# Side-chain replacements in an antibody Fv modelled against a PepSY domain-containing protein

The starting design is an antibody Fv of 226 residues, and its target is a PepSY domain-containing protein from Oceanospirillales. All structures and outcomes described here are computed, with nothing measured in the laboratory.

Target: MKALLLSALLTLSAFSGTAQAHGDHGMLDERGAMGLAARVVQKMTIRDYGFTAGQLDSSWQSISKDQVVLKESGPGFYVVEITKVGSEEKVYVKVLENGDISDVSKVYPF

Starting design: VH: QVQLVQSGAEVKKPGASVKVSCKASGYTFTSHLIHWVRQAPGQGLEWMGYIYPGDGLTKYNEKFKGKATMTSDTSASTAYMELSSLRSDDTAVYYCARRGDDQLGFGYWGQGTTVTVSS VL: DIVMTQSPSTLSASVGDRVTITCKASQSDVGDLAWYQQKPGKAPKLLISDASTLQSGVPSRFSGSGSGTEFTLTISSLQPDDFATYFCQQYLYWPYTFGQGTKLEIK

The two are predicted to dock like this:
């Protein structure tokens, strides 16, 4: 589990670099957190990264922008809600402002 | 090894319909999306939508809603795309595609099906 | 929809040349980007995924780079087999979109 979490953190750090292409190296804003959450959910269709939601089926890999909603904004973090295409099923991604992913769960609150 | 084998070329009159097939092998058919991509003569690639054979979920690029209908037959490991009310500007090569094994780009492609619509 | 704009539309080059093709996305955070090669009468072939990951069996003279809104495909020393049309594609947000293509021709 620790090795899987470290591997997931390294992979997700590459996604944070993409968000920082805005020229802002401090913290993710709302849009950055939403984009990062979408990429995380897509990657979770490829393998199990050790998050609570486990590996997601392939129907989660296609995400439109209107499926991605900011659920909560708190001190140092965002919670992003992503709704499965053609369904009411949801996942919740807790994104830290530094680009780390705390967890991904099908249940909110965490 | 993953293979996607499509049905042969079709010549149709305006107003007809055509059903293109994409037979998959070498993987668990119900575990992956099948995408459809159009290429009109001398033009670029257009993503048309997908079907998820695992539950029958489809999503269409809005441009092709009402024109394309995507289905699958899990017992035959085959995806289908039907084009209705054909017009001359539906003349194109139609591809089926699947993501690669470890990434989301389209790593596997059918050979393409040429649909020609002429009066 | 995220618009992917390639430049140039046509590129003439000689064997041995270094060539660069650019793909620009209409909004930021497009990190899921692929490059495809297509020869006449053939299906596209995936060269690069995730902006910079070279696919198995693709020659090392191909490389991809970029982030945010601007991405490049580079061929370090052009070979006769490389004359083809090249497409970029974003696959972060639905609907997936391709660039309009860059035709690479022999000079």
């Amino acid at each position: 589990m620790k090795a899987l979490l470290l591997s997931a953190l390294l992979t997700l750090s590459a996604f944070s670099g993409t968000a920082q292409a805005h020229g802002d190296h401090g913290m993710l804003d709302e849009r950055g957190a939403m984009g990062l959450a979408a990429r995380v959910v897509q990657k979770m269709t490829i393998r199990d990264y050790g998050f609570t939601a486990g590996q997601l089926d392939s129907s989660w890999q296609s995400i439109s922008k209107d499926q991605v909603v900011l659920k909560e904004s708190g001190p140092g973090f965002y919670v992003v809600e992503i709704t499965k295409v053609g369904s009411e099923e949801k996942v919740y991604v807790k994104v830290l402002e530094n680009g780390d992913i705390s967890d991904v769960s099908k249940v909110y609150p965490f | 090894q993953v293979q996607l084998v499509q049905s042969g070329a079709e010549v149709k009159k305006p107003g007809a319909s055509v059903k293109v097939s994409c037979k998959a092998s070498g993987y668990t058919f119900t575990s992956h999306l099948i995408h459809w991509v159009r290429q009109a003569p001398g033009q670029g690639l257009e993503w048309m939508g997908y079907i998820y054979p695992g539950d029958g979920l489809t999503k269409y690029n809005e441009k092709f809603k009402g024109k394309a209908t995507m289905t699958s037959d899990t017992s035959a490991s085959t995806a289908y795309m039907e084009l209705s009310s054909l017009r001359s500007d539906d003349t194109a090569v139609y591809y089926c595609a699947r993501r690669g094994d470890d990434q989301l780009g389209f790593g596997y492609w059918g050979q393409g099906t040429t649909v020609t619509v002429s009066s | 929809d995220i618009v992917m704009t390639q430049s140039p539309s046509t590129l003439s080059a000689s064997v041995g040349d270094r060539v660069t093709i650019t793909c620009k996305a209409s909004q930021s955070d497009v990190g899921d980007l692929a490059w495809y090669q297509q020869k006449p009468g053939k299906a596209p072939k995936l060269l690069i995924s995730d902006a910079s990951t070279l696919q198995s069996g693709v020659p090392s003279r191909f490389s991809g780079s970029g982030s945010g809104t601007e991405f490049t495909l580079t061929i370090s020393s052009l070979q006769p087999d490389d004359f083809a049309t090249y497409f970029c594609q974003q696959y972060l947000y639905w609907p997936y979109t391709f660039g309009q293509g860059t035709k690479l021709e022999i000079k």

Numbering is sequential along each chain, and antibody residues are labelled heavy or light. The light chain lies against a target helix, where light Asp32 and Asp50 form salt bridges with target Arg39 and Lys43, respectively. CDR-L3 reaches from that helix to the target loop at Ser62 to Ser64. CDR-H1 and CDR-H2 cover the region around target Ser58, while CDR-H3 meets target Gln42, Ile46, Arg47 and Gln61. Each mutant is made from, and compared with, the best design so far.

## Light V30D

Light Val30, in CDR-L1, only grazes target Thr18. The predicted effect of V30D on binding is negative, and the starting design is kept. The mutant cannot be placed reliably, so its contacts are unknown. One possibility is that a charged group is costly to strip of water this close to the interface.

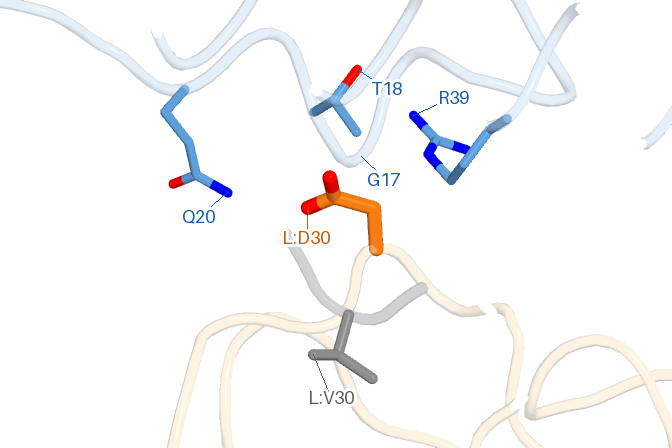
Light V30D is shown with target Gly17, Thr18, Gln20 and Arg39, with the old side chain in gray, the new one in orange and target residues in blue. Here and below, any dashes link polar atoms that lie close in one sampled model; the text goes by what most predictions agree on, which may be fewer bonds.

## Heavy D101M

Heavy Asp101, in CDR-H3, makes marginal contact with target Ile46. Binding under D101M is predicted to be severely impaired, and aspartate stays. No dependable pose emerges. So slight a contact does not explain the loss, although the aspartate may help to shape its own loop.

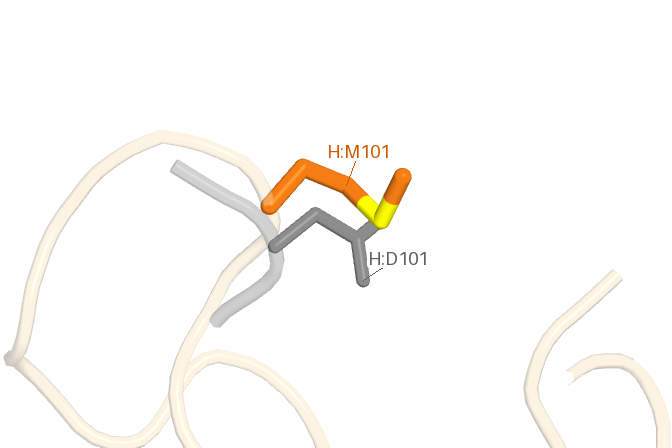
Heavy D101M is shown with no target residue near enough to be drawn.

## Heavy Q103V + light V30D

This mutant combines light V30D, beside target Thr18, with a replacement of heavy Gln103, a CDR-H3 residue that brushes target Ile46. The pair greatly weakens predicted affinity and is dropped. Its placement on the target is uncertain. Because V30D alone costs less, Q103V appears to add a penalty, perhaps because a β-branched residue fits the loop poorly.

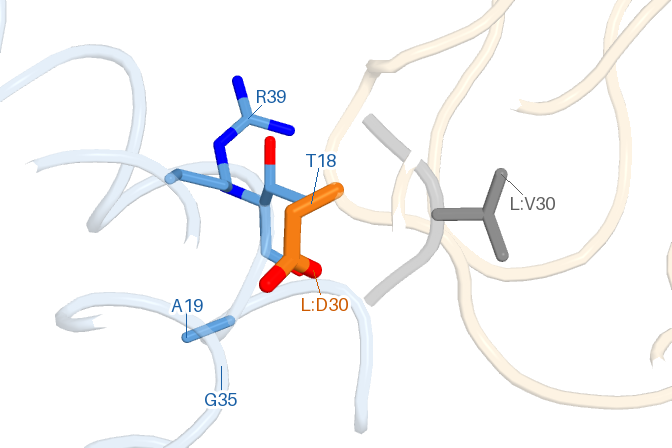
Light V30D is shown with target Thr18, Ala19, Gly35 and Arg39, with the mutant laid onto the earlier design's pose.

## Light Y93W

Light Tyr93, in CDR-L3, rests against target Ala38, Ile63 and Lys65. The affinity of the Y93W mutant is estimated to be higher than that of the starting design, and it becomes the best design so far.

Tryptophan keeps those contacts and adds target Gly35, Ser64 and Val68. Elsewhere, heavy Lys59 gains a hydrogen bond to target Gln67. The larger indole ring probably covers more of the largely nonpolar patch between helix, loop and strand, where the target's small glycine and alanine leave room for it.

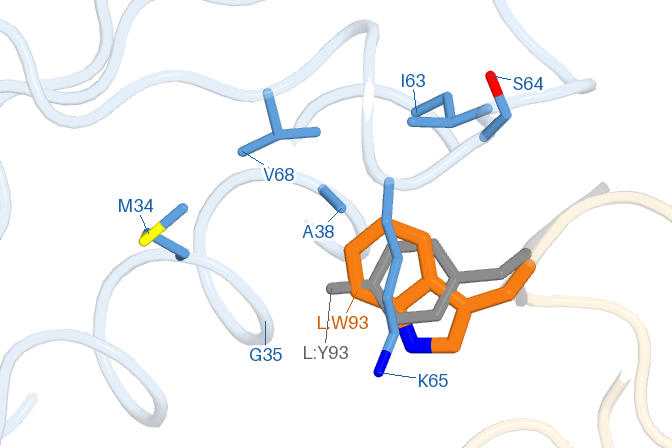
Light Y93W is shown with target Met34, Gly35, Ala38, Ile63, Ser64, Lys65 and Val68.

## Heavy S31Y

Heavy Ser31, in CDR-H1, forms a hydrogen bond through its backbone to target Ser58. As far as modelled binding goes, S31Y is detrimental, and serine is retained.

The backbone bond survives, but the ring adds no contact. Heavy Lys59 loses its bond to target Gln67, and light Asp29 loses a salt bridge with target Arg31. These distant changes suggest that the added bulk subtly alters how the Fv sits.

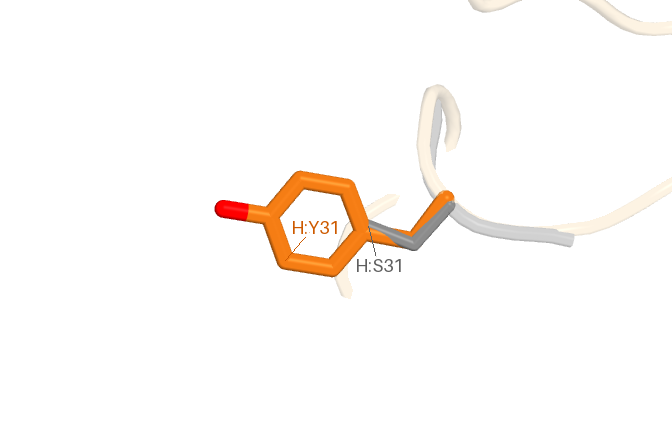
Heavy S31Y is shown without target residues, none being within drawing range.

## Heavy Y52L + light Y91F

Heavy Tyr52, in CDR-H2, lies across target Asp57, Ser58 and Ser59, and the backbone of light Tyr91, in CDR-L3, bonds to target Gln42. Y52L + Y91F seems to diminish predicted affinity sharply, and neither replacement is kept. The mutant has no trustworthy pose. It lacks both a flat packing ring in the heavy chain and a hydroxyl in the light chain, and their contributions cannot be separated.

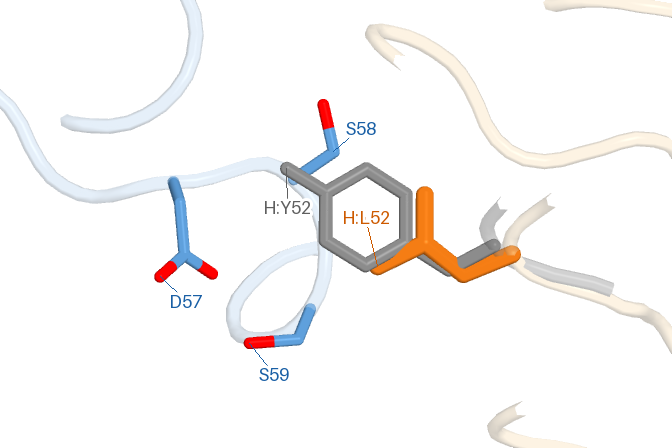
Heavy Y52L is shown with target Asp57, Ser58 and Ser59.

## Heavy L33S

Heavy Leu33, in CDR-H1, sits against target Ser58 and Gln61. The computed effect of L33S on binding is negative, so leucine stays.

Serine forms a hydrogen bond to target Gln61, and the Fv shifts. Heavy Tyr50 moves from target Ser62 to Gln61, heavy Leu57 meets target Ser59, and heavy Leu104 reaches target Lys43. Meanwhile, heavy Ser31 loses its bond to target Ser58, and heavy Tyr52 leaves target Ser59. The bulk of leucine may brace this region in a way that the new polar contact cannot.

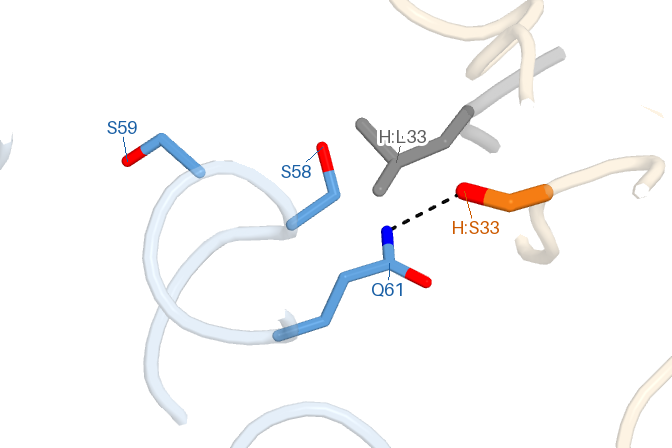
Heavy L33S is shown with target Ser58, Ser59 and Gln61.

## Light Y91V

Light Tyr91 engages target Gln42 through its backbone. Binding under Y91V is expected to be strongly impaired, and tyrosine is retained. The resulting complex is too uncertain to interpret. Since valine offers the same backbone groups, the aromatic side chain probably supports the CDR-L3 conformation that presents them.

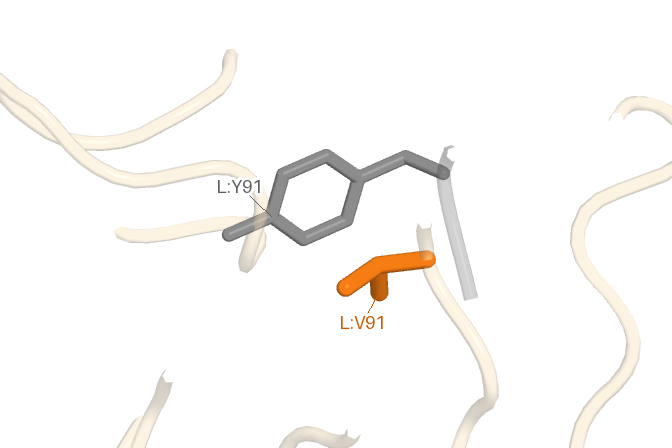
Light Y91V is shown with no target residue close enough to appear.

## Heavy L57I + light D32N

Heavy Leu57, in CDR-H2, contacts target Val85, while light Asp32, in CDR-L1, lies against target Arg39 and forms a salt bridge with it. L57I + D32N improves predicted affinity, and both replacements are carried forward with light Y93W.

Heavy Ile57 has no consistent target contact in this mutant, and light Asn32 forms a hydrogen bond to target Gln42. A neutral amide may be easier to bury than a carboxylate, even at the price of a salt bridge. Neither replacement is tested alone, so the gain belongs to the pair.

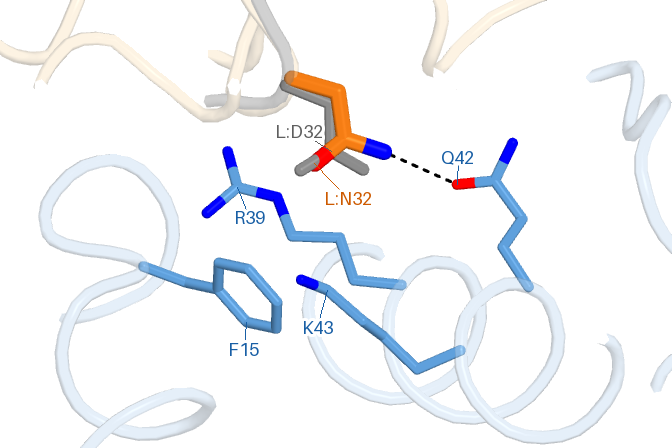
Light D32N is shown with target Phe15, Arg39, Gln42 and Lys43.

## Light Q27Y + light N32D

In CDR-L1, light Gln27 bonds to target Lys65 and light Asn32 to target Gln42. The affinity of the Q27Y + N32D mutant is estimated to be far lower than that of the best design so far, and it is set aside.

Light Tyr27 bonds to target Arg31 and leans on both that residue and target Lys65. Light Asp32 forms salt bridges with target Arg39 and Lys43. However, light Leu92 exchanges its backbone bond to target Gln42 for simple packing, and light Trp93 loses target Ile63. Disturbance of CDR-L3 may outweigh the new contacts, though either replacement could be responsible.

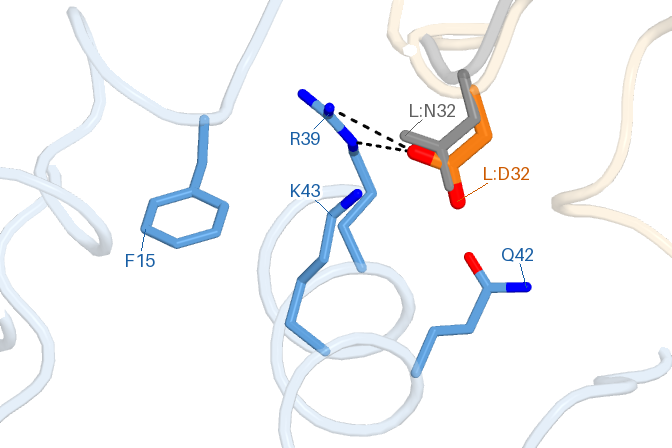
Light N32D is shown with target Phe15, Arg39, Gln42 and Lys43.

## Heavy H32S

Heavy His32, in CDR-H1, is at the edge of contact with target Ser58. For predicted binding, H32S is detrimental, and histidine stays. Serine makes the same faint contact, so the interface offers no explanation for the difference.

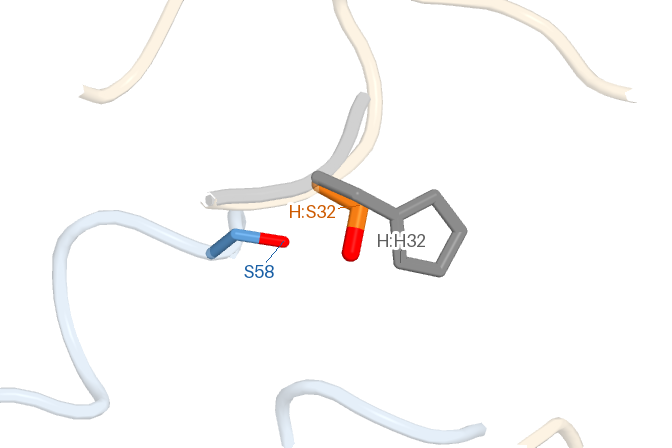
Heavy H32S is shown with target Ser58.

## Heavy Y50F + heavy D102Y

Heavy Tyr50, in CDR-H2, rests on target Ser62, and heavy Asp102, in CDR-H3, forms a salt bridge with target Arg47. Y50F + D102Y appears to diminish computed affinity greatly and is not carried forward.

Heavy Phe50 still meets target Ser62, but heavy Tyr102 only skims target Ile46 and Arg47, and heavy Lys59 loses its bond to target Gln67. The missing salt bridge is a plausible cause, although removal of the hydroxyl at heavy position 50 may also matter.

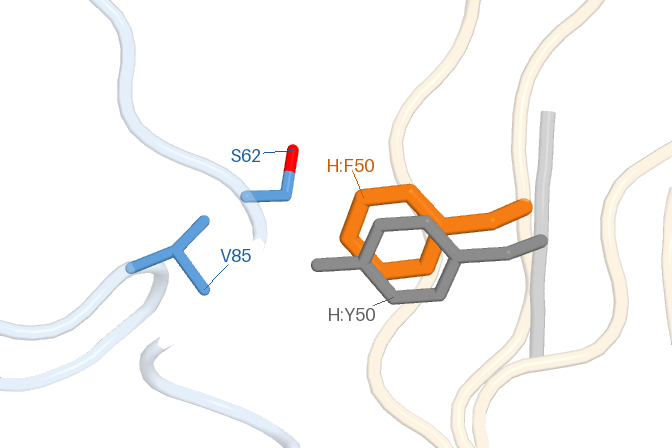
Heavy Y50F is shown with target Ser62 and Val85.

## Heavy Y52L + heavy R99Q

Heavy Tyr52 covers target Ser58 and Ser59, and heavy Arg99, in CDR-H3, lies against target Ile46. The predicted effect of Y52L + R99Q on binding is negative, and both original residues remain.

Heavy Leu52 scarcely reaches target Asp57 to Ser59, heavy Gln99 bonds to target Gln61, and the bond from heavy Lys59 to target Gln67 is lost. Both mutants containing Y52L fare poorly, which is consistent with a preference for a broad ring here, but neither isolates it.

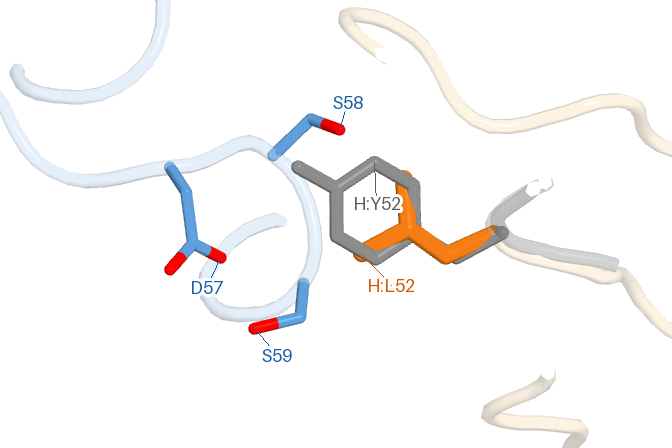
Heavy Y52L is shown beside target Asp57, Ser58 and Ser59.

## Heavy L104Y

Heavy Leu104, in CDR-H3, nestles among target Gln42, Ile46 and Gln61. Binding under L104Y is predicted to be severely impaired, and leucine is kept. No reliable arrangement is obtained for the mutant. The space between these helical residues probably suits a compact aliphatic group and cannot accommodate a longer, rigid phenol.

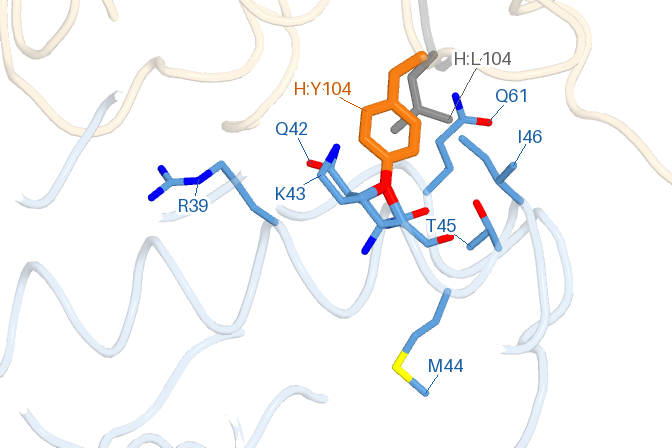
Heavy L104Y is shown with nearby target residues, including Gln42, Lys43, Ile46 and Gln61.

## Light D50G

Light Asp50, in CDR-L2, forms a salt bridge with target Lys43. D50G greatly weakens modelled affinity and is dropped. The mutant's contacts cannot be assigned with confidence. Glycine removes a negative charge facing the basic side of the target helix and may also loosen the loop, either of which could contribute.

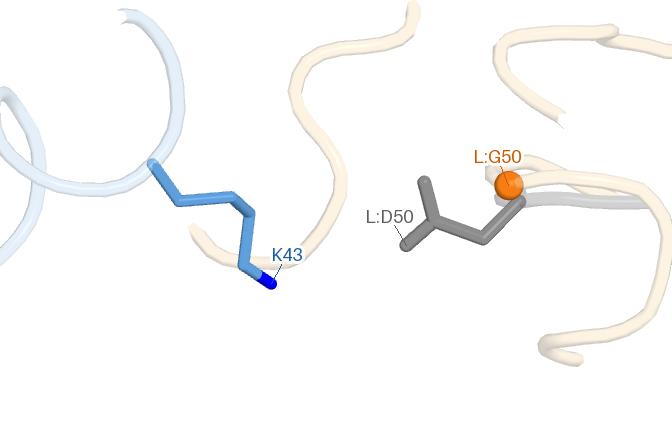
Light D50G is shown with target Lys43.

## Light W93A

Light Trp93 spans target Gly35, Ala38, Ile63, Ser64, Lys65 and Val68. The affinity of the W93A mutant is estimated to be far below that of the best design so far, and tryptophan stays. Its pose is unresolved, but a methyl group presumably leaves most of the patch uncovered. The ranking at this position follows side-chain size, with tryptophan ahead of tyrosine and far ahead of alanine.

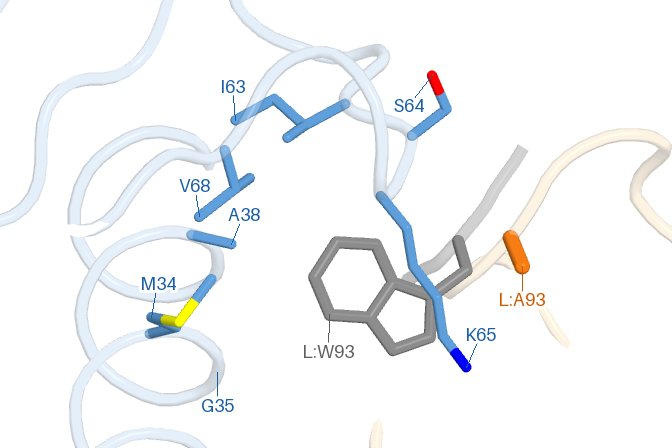
Light W93A is shown with target Met34, Gly35, Ala38, Ile63, Ser64, Lys65 and Val68.

## Light W94L

Light Trp94, in CDR-L3, touches target Ser64 and shares a backbone-to-backbone hydrogen bond with target Ile63. As far as predicted binding goes, W94L is highly beneficial, and it is adopted.

Leucine keeps the backbone bond and fits along target Ser62, Ile63 and Ser64. Light Trp93 now reaches target Met34, light Tyr96 bonds to target Ser62, and heavy Arg99 meets target Gln61. Heavy Leu33 loses target Gln61, and heavy Lys59 loses target Gln67 and Val85. The smaller side chain probably lets CDR-L3 settle more closely against the target loop.

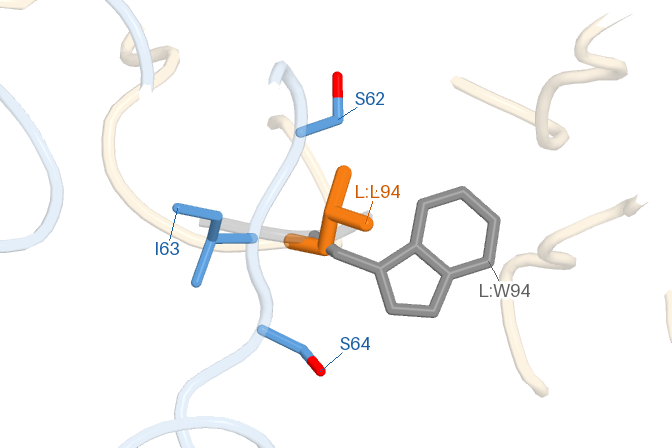
Light W94L is shown with target Ser62, Ile63 and Ser64.

## Heavy L57I + light D32N + light Y93W + light W94L

The best design overall carries these four replacements. It ranks far above the starting design in predicted binding, and its interface is modelled with confidence.

Final design: VH: QVQLVQSGAEVKKPGASVKVSCKASGYTFTSHLIHWVRQAPGQGLEWMGYIYPGDGITKYNEKFKGKATMTSDTSASTAYMELSSLRSDDTAVYYCARRGDDQLGFGYWGQGTTVTVSS VL: DIVMTQSPSTLSASVGDRVTITCKASQSDVGNLAWYQQKPGKAPKLLISDASTLQSGVPSRFSGSGSGTEFTLTISSLQPDDFATYFCQQYLWLPYTFGQGTKLEIK

In this complex, light Asn32 bonds to target Arg39, light Asp50 pairs with both target Arg39 and Lys43, and light Val30 rests on target Gly35 and Arg39. Heavy Ile57 contacts target Val85.

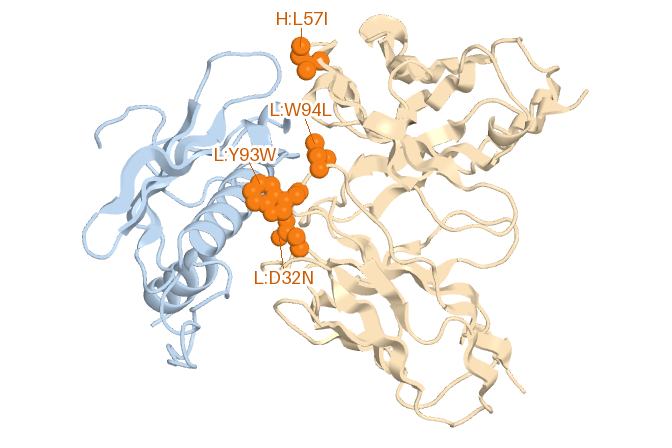
The whole final complex is shown with the target in pale blue, the binder in pale orange and the side chains that differ from the start as orange spheres.

## What the target asks of a binder

The predictions favor a CDR-L3 fitted closely between the target helix bearing Gln42 and the target loop around Ile63. Light position 93 does best with a large aromatic ring, whereas neighboring position 94 prefers leucine to tryptophan. Backbone bonds from light positions 91, 92 and 94 anchor the loop, and light Tyr91 is worth keeping although its contact is through the backbone.

Around this core, the favored design has leucines at heavy positions 33 and 104, an acid at light position 50 facing target Lys43, and a small nonpolar residue at light position 30. Support for a neutral amide at light position 32, a ring at heavy position 52 and an acid at heavy position 102 is less direct, because it comes from paired replacements.

The predictions argue against tyrosine at heavy positions 31 and 104, and against cutting back heavy Leu33, light Asp50 or light Trp93. They also favor keeping heavy His32 and Asp101, despite how little these touch the target. An added hydrogen bond or salt bridge is not expected to ensure stronger binding when existing packing and backbone contacts are lost along with it.